The target is an HMA (heavy-metal-associated) domain-containing protein from Bacteroidota, and the sequence used here may be just one domain of it. The site spans a helical stretch, the neighbouring strands and the loops between them, with acidic residues toward one side and basic residues toward the other.

Target sequence: MKRLILIMLICITNLAFGQINNKKIETVKIQTSAICDMCEDLIVQQNLAFEKGVRYAEMDLKTGVLTVNYRKDKTSVSHLRSLISSLGYRADSVKADSLAYENLHFCCKKPFEDEK

The binder is an antibody Fv, with residues numbered sequentially along each chain.

Starting design: VH: QVQLQQSDAELVKPGASVKISCKASGYDFEDKDMHWVKQKPEQGLEWIGYIILFDGDTKYNEKFKGKATLTADKSSSTAYMQLNSLTSEDSAVYFCKMEILMYWGQGTTLTVSS VL: DIVMTQSQKFMSTSLGNRVSVTCKASQNVGSFLAWFQQKPGQSPKTLIYSASSRLSGVPDRFTGSGSGTDFTLTINNVQSEDLAEYFCQQRNSDPYTFGGGTKLEIK

Co-folded model of the target and the binder:
Amino acid sequence: MKRLILIMLICITNLAFGQINNKKIETVKIQTSAICDMCEDLIVQQNLAFEKGVRYAEMDLKTGVLTVNYRKDKTSVSHLRSLISSLGYRADSVKADSLAYENLHFCCKKPFEDEK
Amino acid sequence: QVQLQQSDAELVKPGASVKISCKASGYDFEDKDMHWVKQKPEQGLEWIGYIILFDGDTKYNEKFKGKATLTADKSSSTAYMQLNSLTSEDSAVYFCKMEILMYWGQGTTLTVSS
Amino acid sequence: DIVMTQSQKFMSTSLGNRVSVTCKASQNVGSFLAWFQQKPGQSPKTLIYSASSRLSGVPDRFTGSGSGTDFTLTINNVQSEDLAEYFCQQRNSDPYTFGGGTKLEIK
Repeated sequence: MKRLILIMLICITNLAFGQINNKKIETVKIQTSAICDMCEDLIVQQNLAFEKGVRYAEMDLKTGVLTVNYRKDKTSVSHLRSLISSLGYRADSVKADSLAYENLHFCCKKPFEDEK
Repeated sequence: QVQLQQSDAELVKPGASVKISCKASGYDFEDKDMHWVKQKPEQGLEWIGYIILFDGDTKYNEKFKGKATLTADKSSSTAYMQLNSLTSEDSAVYFCKMEILMYWGQGTTLTVSS
Repeated sequence: DIVMTQSQKFMSTSLGNRVSVTCKASQNVGSFLAWFQQKPGQSPKTLIYSASSRLSGVPDRFTGSGSGTDFTLTINNVQSEDLAEYFCQQRNSDPYTFGGGTKLEIK
């Protein structure tokens, strides 16, 4: 009886401790339409650097691929894609916000829809 | 505006300990990695480790385990590095560096002299 | 540990010239390489990360190239303010090691 009570107390404390430490960090690669250093500055330095849950982010300007390491309890890939879209950039299948795109610096605009 | 402000230069005797601070200001950095780098005039730059401000998790260069202890106060966005059992080999400039912003602190000069 | 080698400790050039600072990794680091500039008495300043991703505010005469083990920082049209030491750092795997540095001198 006394040994059973001690075992249950130990189990309860271990379960509570395990739940407190069960945080999830993930890394995602997001294909963006970024093409120049001004794109990196707006997406990463001015926005993602201030986003809660984002540990770090790196933009490969040769490919436009953005790598983000983030906390799943504070943000999501869906939110990150929406943020990038709101800045005027494509993010995977999420299209760029049209108004934000038009406000980008000229060097940040992809001539993929209009080759004139 | 974002700033990384390090504590003032230290002059200490061998065998002592010192605690260098790096305060991040301008917004909440709780989710960010703070890195520490050692620079000696003739030896170049060495990565010491990092700390995640939100939970205090650390990663150390094996060379600095036991020498350096990284801690953080997430409420003030301040990272700390304690250096123990100081010798003349620990005389260097120590930098904090914010991983995502690519920002460096101004450096803290440590002089260990008998 | 991944050893980063900058074979030229010193380089000398004239205003307007092009110079190339090289960095070689002992193992494949992909594109996870950064370049820093450090002027005397100052903290380092990040110029380029991910081998070729230039930070805003860095003049476009600075370009980074390479992947895997061989990397180059090219400075076109060298200016007097480019007098500095240049370091590479791999960020592929810890410990995140630095090159030994290259001091650029301008005649």

Every structure and outcome described here is a computational prediction, and none has been measured. Each variant is compared with the parent sequence, meaning the best design up to that point.

In the starting model, acidic residues of the heavy-chain CDR-H1 loop face the target's Lys52, Arg55, Arg71 and Lys74, while CDR-H3 rests on its Ala49 and Tyr56. The light-chain CDR-L2 region lies along the target's acidic Asp37, Glu40, Asp41 and Glu58.

## Variant 1: light-chain S53N

For the light-chain S53N variant, predicted binding to the target is essentially unchanged. Ser53, in CDR-L2, hydrogen-bonds to the backbone of target Met59 and Leu61. The larger Asn keeps the Met59 bond and lies against target Glu40, but gives up Leu61. Nearby, light-chain Phe32 settles against target Glu58. The gains and the loss seem to cancel, and the parent sequence stays as it is.

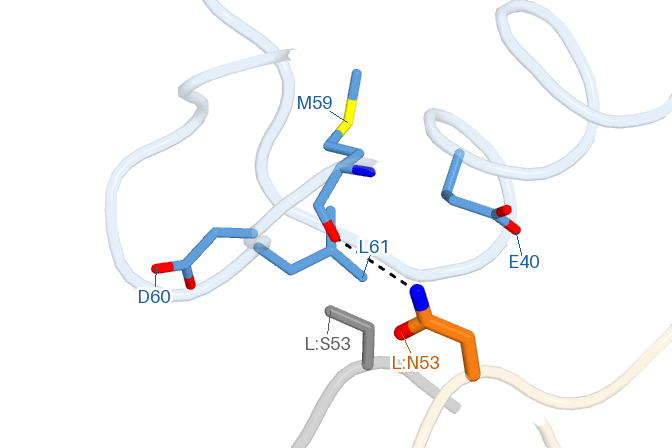
Light-chain S53N beside target Glu40, Met59, Asp60 and Leu61, with the old side chain in gray, the new one in orange and target residues in blue. Throughout, dashed lines are the polar contacts of just the one model drawn; only those that persist from model to model count as bonds in the text.

## Variant 2: heavy-chain D31E/F54L

After heavy-chain D31E/F54L, the predicted affinity is far lower. In the parent sequence, Asp31 of CDR-H1 hydrogen-bonds to the backbone of target Gly53 and forms salt bridges with Arg71 and Lys74. Phe54 of CDR-H2 leans on the same Arg71.

The variant has no reliable modelled pose, so its contacts cannot be read. Glu keeps the charge but carries it one carbon further out, and Leu lacks a flat ring to lay against arginine. Either swap could be responsible, and both are dropped.

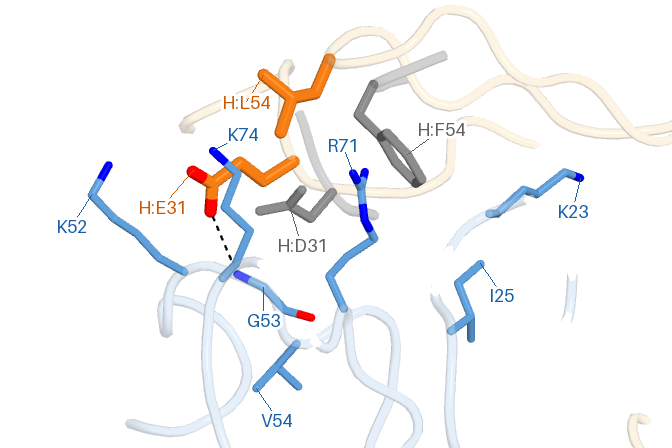
Heavy-chain D31E/F54L near target Ile25, Gly53, Arg71 and Lys74.

## Variant 3: heavy-chain D28L

Predicted binding with heavy-chain D28L holds. Asp28, in CDR-H1, forms a salt bridge with target Lys52, whereas Leu makes no lasting contact. Meanwhile, heavy-chain Lys32 gains packing against target Val54, and light-chain Leu55 against target Gln45. The salt bridge may be worth little, as is common for charge pairs exposed to water, or the new packing may compensate. The parent sequence keeps Asp28.

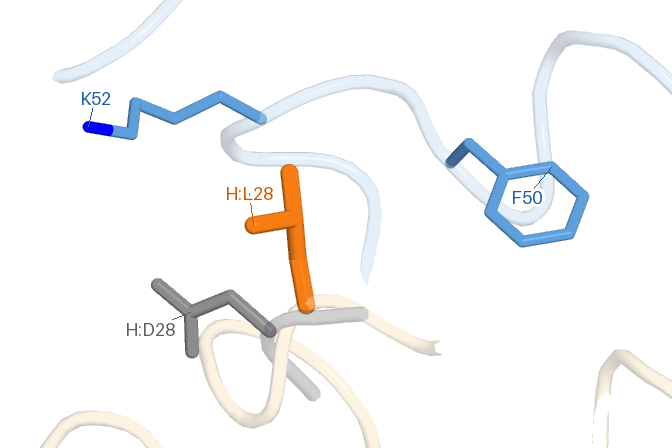
Heavy-chain D28L beside target Phe50 and Lys52.

## Variant 4: heavy-chain K32S with light-chain L55N

Basically, K32S/L55N pushes predicted binding sharply downward. Heavy-chain Lys32 hydrogen-bonds to the backbone of target Ala49, Glu51 and Val54, where a helix gives way to a loop. Carbonyl oxygens at a helix end are good partners for a lysine's positive tip, and Ser is probably too short to reach them.

Light-chain Leu55 only grazes target Asp37, Glu40 and Gln45, although a polar Asn could unsettle its loop. The model cannot place this variant with confidence. Losing Lys32 is a plausible cause but is not tested alone, and neither swap is kept.

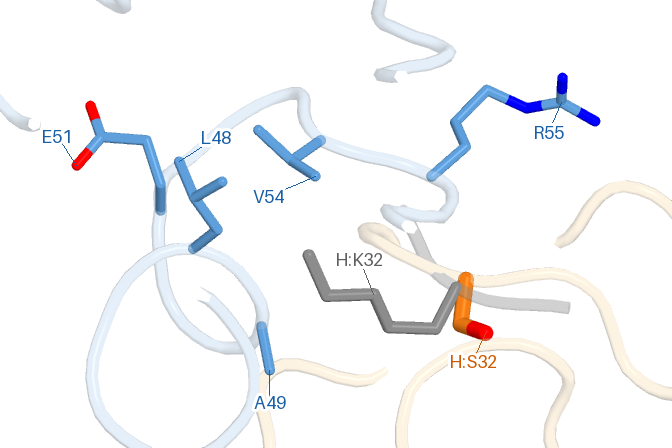
Heavy-chain K32S with target Leu48, Ala49, Glu51, Val54 and Arg55.

## Variant 5: heavy-chain L53I

As long as heavy-chain L53I is included, the binder is predicted to outbind the parent sequence. Neither Leu nor Ile at this CDR-H2 position touches the target consistently. The differences appear around it: heavy-chain Glu30 gains a salt bridge with target Arg71, Lys32 packs against target Ala49, and Phe54 reaches target Ile25. Ile branches closer to the backbone than Leu, so it may shift how the neighbouring loops sit. L53I joins the parent sequence.

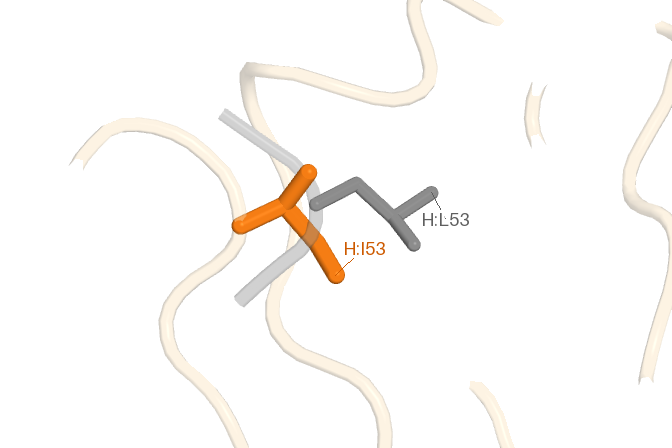
Heavy-chain L53I, with no target residue close enough to be drawn.

## Variant 6: heavy-chain E99N

There is reason to expect that heavy-chain E99N makes binding neither stronger nor weaker. Glu99, in CDR-H3, sits close to the like charge of target Glu58. Neutral Asn removes that pairing but finds no steady partner of its own. The repulsion may have been mild to begin with, and Glu99 stays.

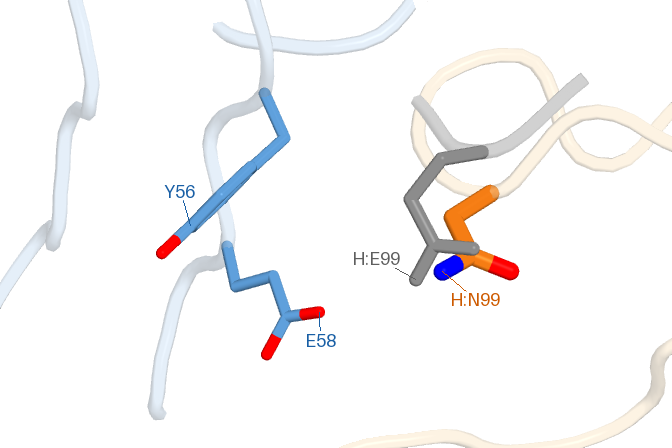
Heavy-chain E99N near target Tyr56 and Glu58.

## Variant 7: heavy-chain D31W with light-chain R54Y

For the D31W/R54Y variant, binding probably deteriorates severely, going by the prediction. In the current parent sequence, heavy-chain Asp31 pairs with target Lys52 and Arg71 and bonds to the Gly53 backbone. Light-chain Arg54 forms a salt bridge with target Asp37.

Both swaps put a bulky, neutral ring in place of a complementary charge, and no dependable pose emerges. Charge pairing is presumably lost on both sides of the site, but the share of each swap is unknown. Both are discarded.

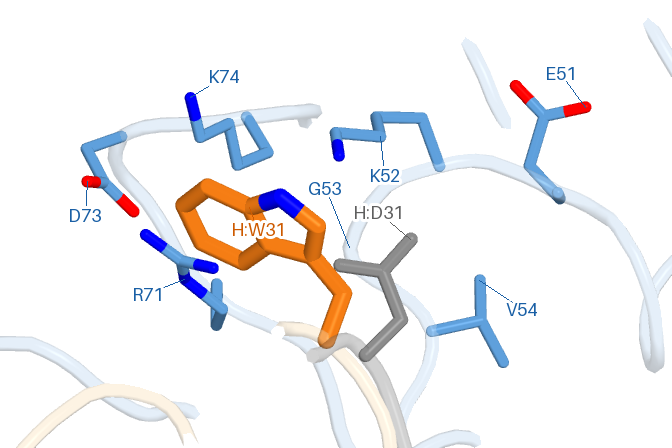
Heavy-chain D31W, laid onto the earlier design's pose, near target Lys52, Gly53, Arg71 and Lys74.

## Variant 8: light-chain F32S/S53N

After light-chain F32S/S53N, the predicted affinity is higher. Phe32, in CDR-L1, only brushes target Glu58, and Ser makes no steady contact. Asn53 again keeps the bond to the target's Met59 backbone and adds packing on Glu40. The backbones of light-chain Arg54 and Ser56 now hydrogen-bond to target Gln45. On the heavy chain, Asp31 loses its salt bridge to target Lys52, and Lys32 and Ile52 lose packing on target Ala49 and Arg55, respectively.

Removing the ring may let CDR-L2 settle better against the helix. However, S53N was neutral in an earlier background and F32S is never tried alone, so the credit belongs to the pair. Both are carried forward.

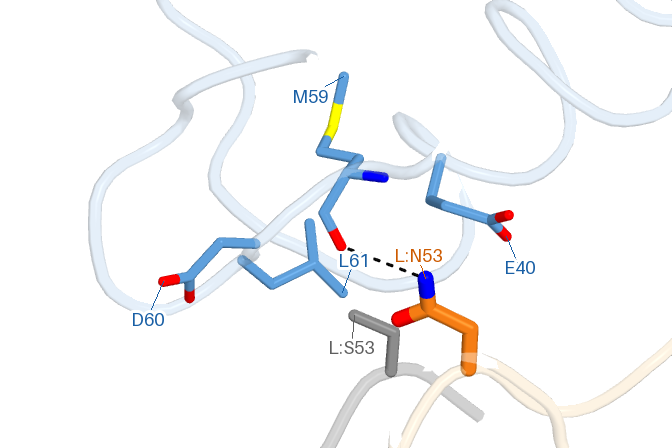
Light-chain S53N with target Glu40, Met59, Asp60 and Leu61.

## Variant 9: light-chain N53S/L55M

Predicted binding with light-chain N53S/L55M worsens. Returning to Ser53 preserves the bond to target Met59 but loses the packing on Glu40. Met55, like Leu, just skims target Gln45. Light-chain Arg54 loses its backbone bond to Gln45, and new packing elsewhere (heavy-chain Ile100 on target Arg55, light-chain Tyr49 on target Glu58) apparently does not make up for it. Either swap might loosen CDR-L2, and the parent sequence takes neither.

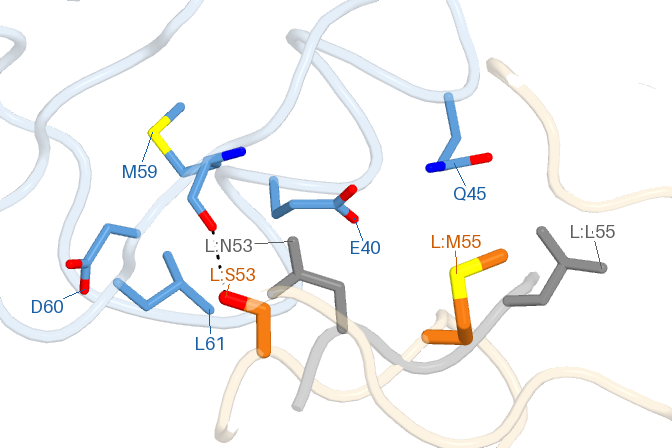
Light-chain N53S/L55M near target Glu40, Gln45, Met59 and Leu61.

## Variant 10: heavy-chain D31L with light-chain S56E

Basically, D31L/S56E sends predicted binding steeply downward. Leu can supply neither heavy-chain Asp31's salt bridge to target Arg71 nor a side-chain hydrogen bond to Gly53. Light-chain Ser56 bonds to target Gln45 through its backbone, which Glu could do in principle, but Glu also brings negative charge close to target Asp41.

The pose is too uncertain to tell these explanations apart, and both swaps are dropped. Asp31 has now been replaced by Glu, Trp and Leu, each time with a large predicted loss, though always alongside another swap.

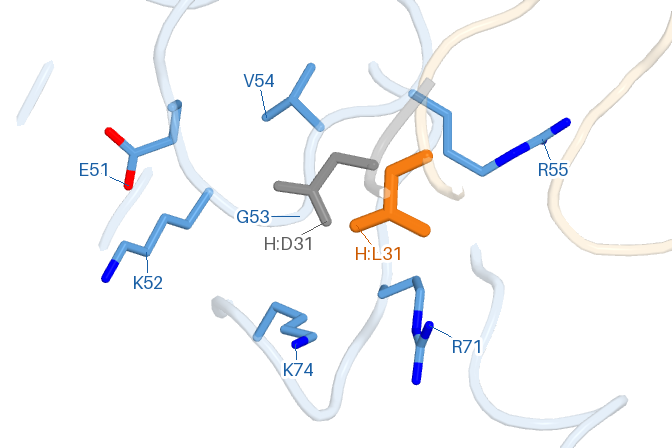
Heavy-chain D31L among target Lys52, Gly53, Arg71 and Lys74.

## Variant 11: heavy-chain F54Y

With heavy-chain F54Y included, the binder is expected to underperform the parent sequence. Tyr packs against target Ile25 and Arg71 just as Phe does, so the contacts do not explain the loss. One possibility is that the added hydroxyl gives up water without finding a partner. Phe54 is retained.

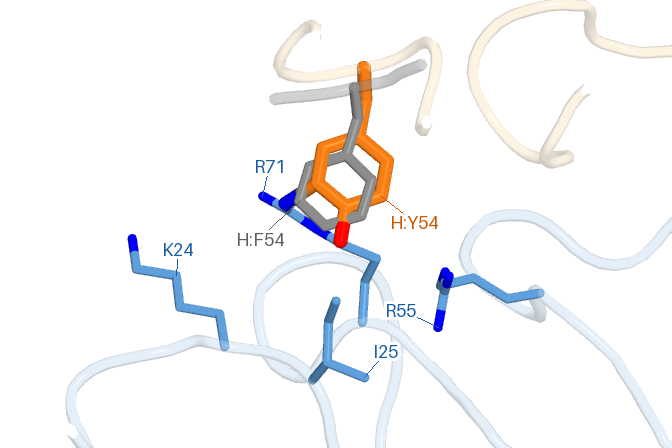
Heavy-chain F54Y beside target Lys24, Ile25, Arg55 and Arg71.

## Variant 12: light-chain S50V/Y96F

There is reason to expect that light-chain S50V/Y96F makes binding stronger. Ser50, in CDR-L2, hydrogen-bonds to target Glu58, while Val packs against that residue instead. This is chemically reasonable, since glutamate has a nonpolar stem below its charged tip. Position 96, in CDR-L3, has no lasting target contact as Tyr or Phe, so any effect there is probably indirect. The swaps are not separated, and both enter the parent sequence.

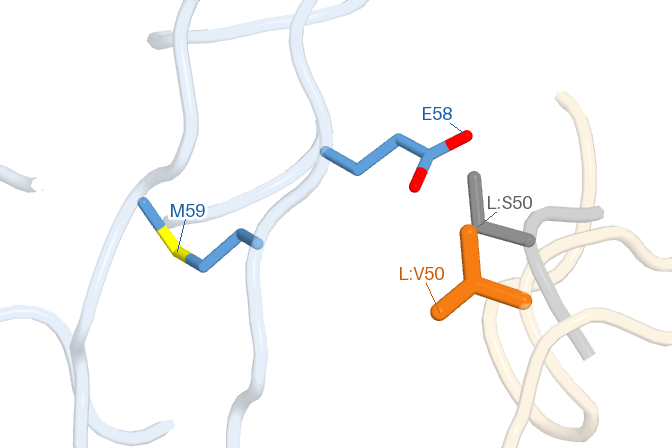
Light-chain S50V next to target Glu58 and Met59.

## Variant 13: light-chain L55I

For the light-chain L55I variant, modelled binding improves. Leu and Ile both make only glancing contact with target Gln45, so the interface offers no clear explanation. A compact, branched hydrophobic residue may support the shape of CDR-L2. That would fit the poorer results with Asn and Met here, although each came with a second swap. L55I is carried forward.

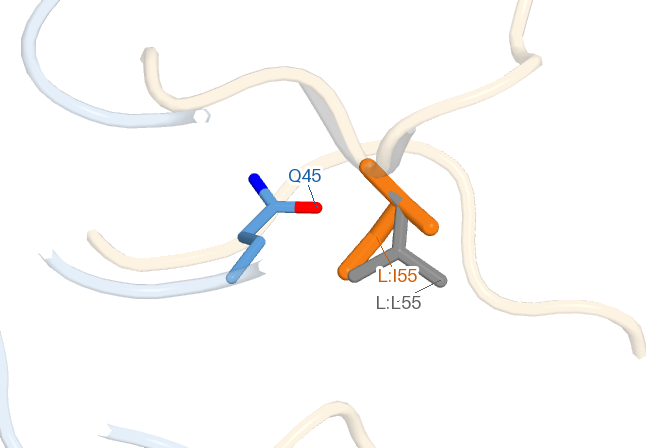
Light-chain L55I beside target Gln45.

## Variant 14: light-chain N92Q

After light-chain N92Q, the predicted affinity is about the same. Neither amide at this CDR-L3 position engages the target steadily, so an extra carbon presumably has little to affect. The parent sequence keeps Asn92.

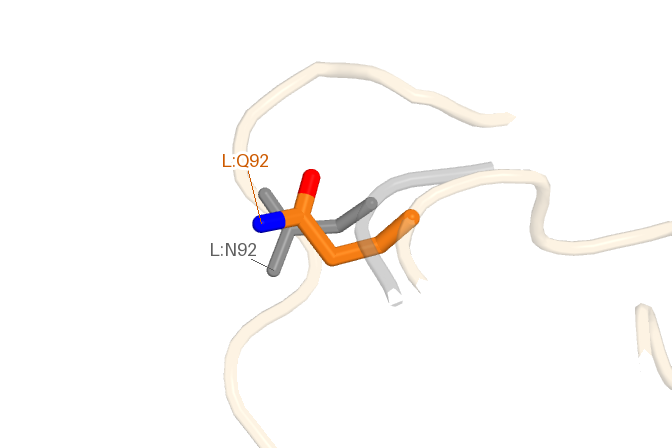
Light-chain N92Q, with no target residue near enough to be shown.

## Variant 15: light-chain N53K

Predicted binding with light-chain N53K worsens. Lys still packs on target Glu40 and gains a salt bridge with Asp37, but it loses the hydrogen bond to the Met59 backbone that both Ser and Asn make. That short-range bond may be worth more than a charge pair on a long, flexible side chain, especially as light-chain Arg54 already pairs with Asp37. Asn53 stays.

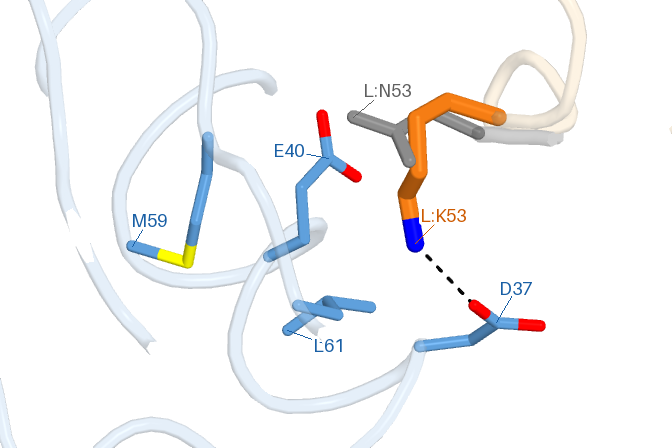
Light-chain N53K with target Asp37, Glu40, Met59 and Leu61.

## Variant 16: heavy-chain F54I

Basically, heavy-chain F54I pushes predicted binding far downward. Ile still touches target Arg71 but trades Ile25 for Lys74. Heavy-chain Glu30 and Asp31 both lose their salt bridges to Arg71, which pairs with heavy-chain Asp55 instead, and Asp31 packs against target Lys52 in place of Gly53.

The flat ring seems to hold Arg71 where CDR-H1 can reach it. This reading fits the milder loss with Tyr, which keeps a ring, and the large loss in the variant containing Leu. The swap is not kept.

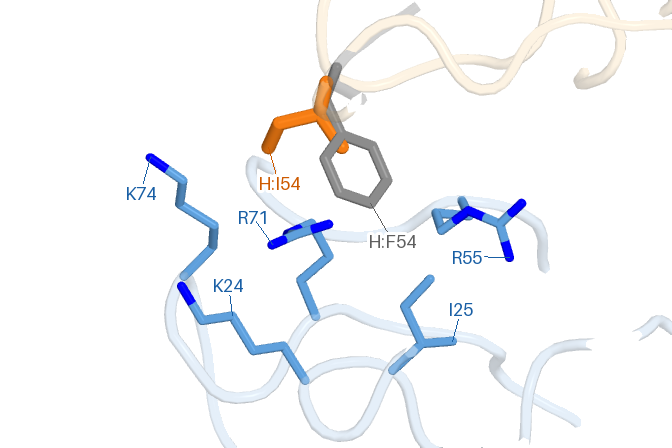
Heavy-chain F54I near target Ile25, Arg55, Arg71 and Lys74.

## What this target asks of a binder

The best design overall is variant 13, which carries heavy-chain L53I and light-chain F32S/S50V/S53N/L55I/Y96F. It is predicted to bind far better than the starting design, and its interface is modelled with confidence.

Final design: VH: QVQLQQSDAELVKPGASVKISCKASGYDFEDKDMHWVKQKPEQGLEWIGYIIIFDGDTKYNEKFKGKATLTADKSSSTAYMQLNSLTSEDSAVYFCKMEILMYWGQGTTLTVSS VL: DIVMTQSQKFMSTSLGNRVSVTCKASQNVGSSLAWFQQKPGQSPKTLIYVASNRISGVPDRFTGSGSGTDFTLTINNVQSEDLAEYFCQQRNSDPFTFGGGTKLEIK

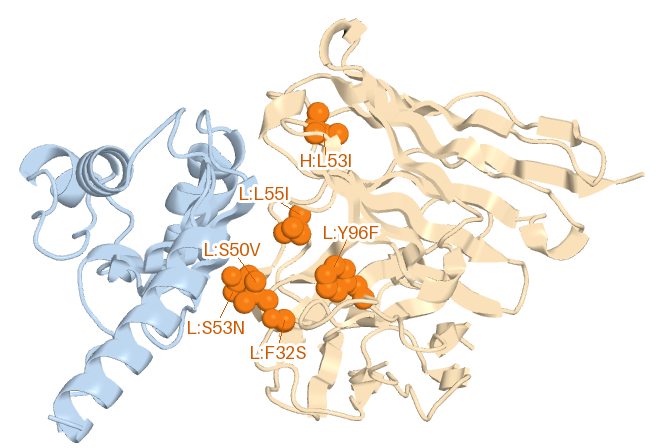
The whole final complex, with the target in pale blue, the binder in pale orange and side chains that differ from the start as orange spheres.

On the basic side of the site, the predictions favor acidic heavy-chain residues: Glu30 and a short Asp31 for target Arg71, and Asp33 for target Arg55. They also favor a plain aromatic ring at heavy-chain 54, against target Ile25 and Arg71, and the long, positive heavy-chain Lys32 for the target backbone at Ala49 and Val54. The support for Asp31 and Lys32 comes from contacts and paired swaps. In the middle, heavy-chain Val2, Tyr27, Ile100 and Leu101 provide hydrophobic cover for target Ala49, Phe50 and Tyr56, though none of these is varied.

On the acidic side, the favored light-chain arrangement has Tyr49 bonding to target Glu40, a small nonpolar Val50 against Glu58, and a short polar Asn53 reaching the Met59 backbone. Light-chain Arg54 pairs with target Asp37, and Ser56 bonds to Asp41 and Gln45. Ile is preferred to Leu at heavy-chain 53 and light-chain 55, despite little or no direct contact.

The predictions argue against replacing heavy-chain Phe54 with an aliphatic residue or Tyr, and against trading the backbone bond of light-chain 53 for a salt bridge. They also advise caution in altering heavy-chain Asp31 and Lys32 or light-chain Arg54, and in putting acid at light-chain 56. Heavy-chain 28 and 99 and light-chain 92 tolerate the swaps tried, with no predicted gain.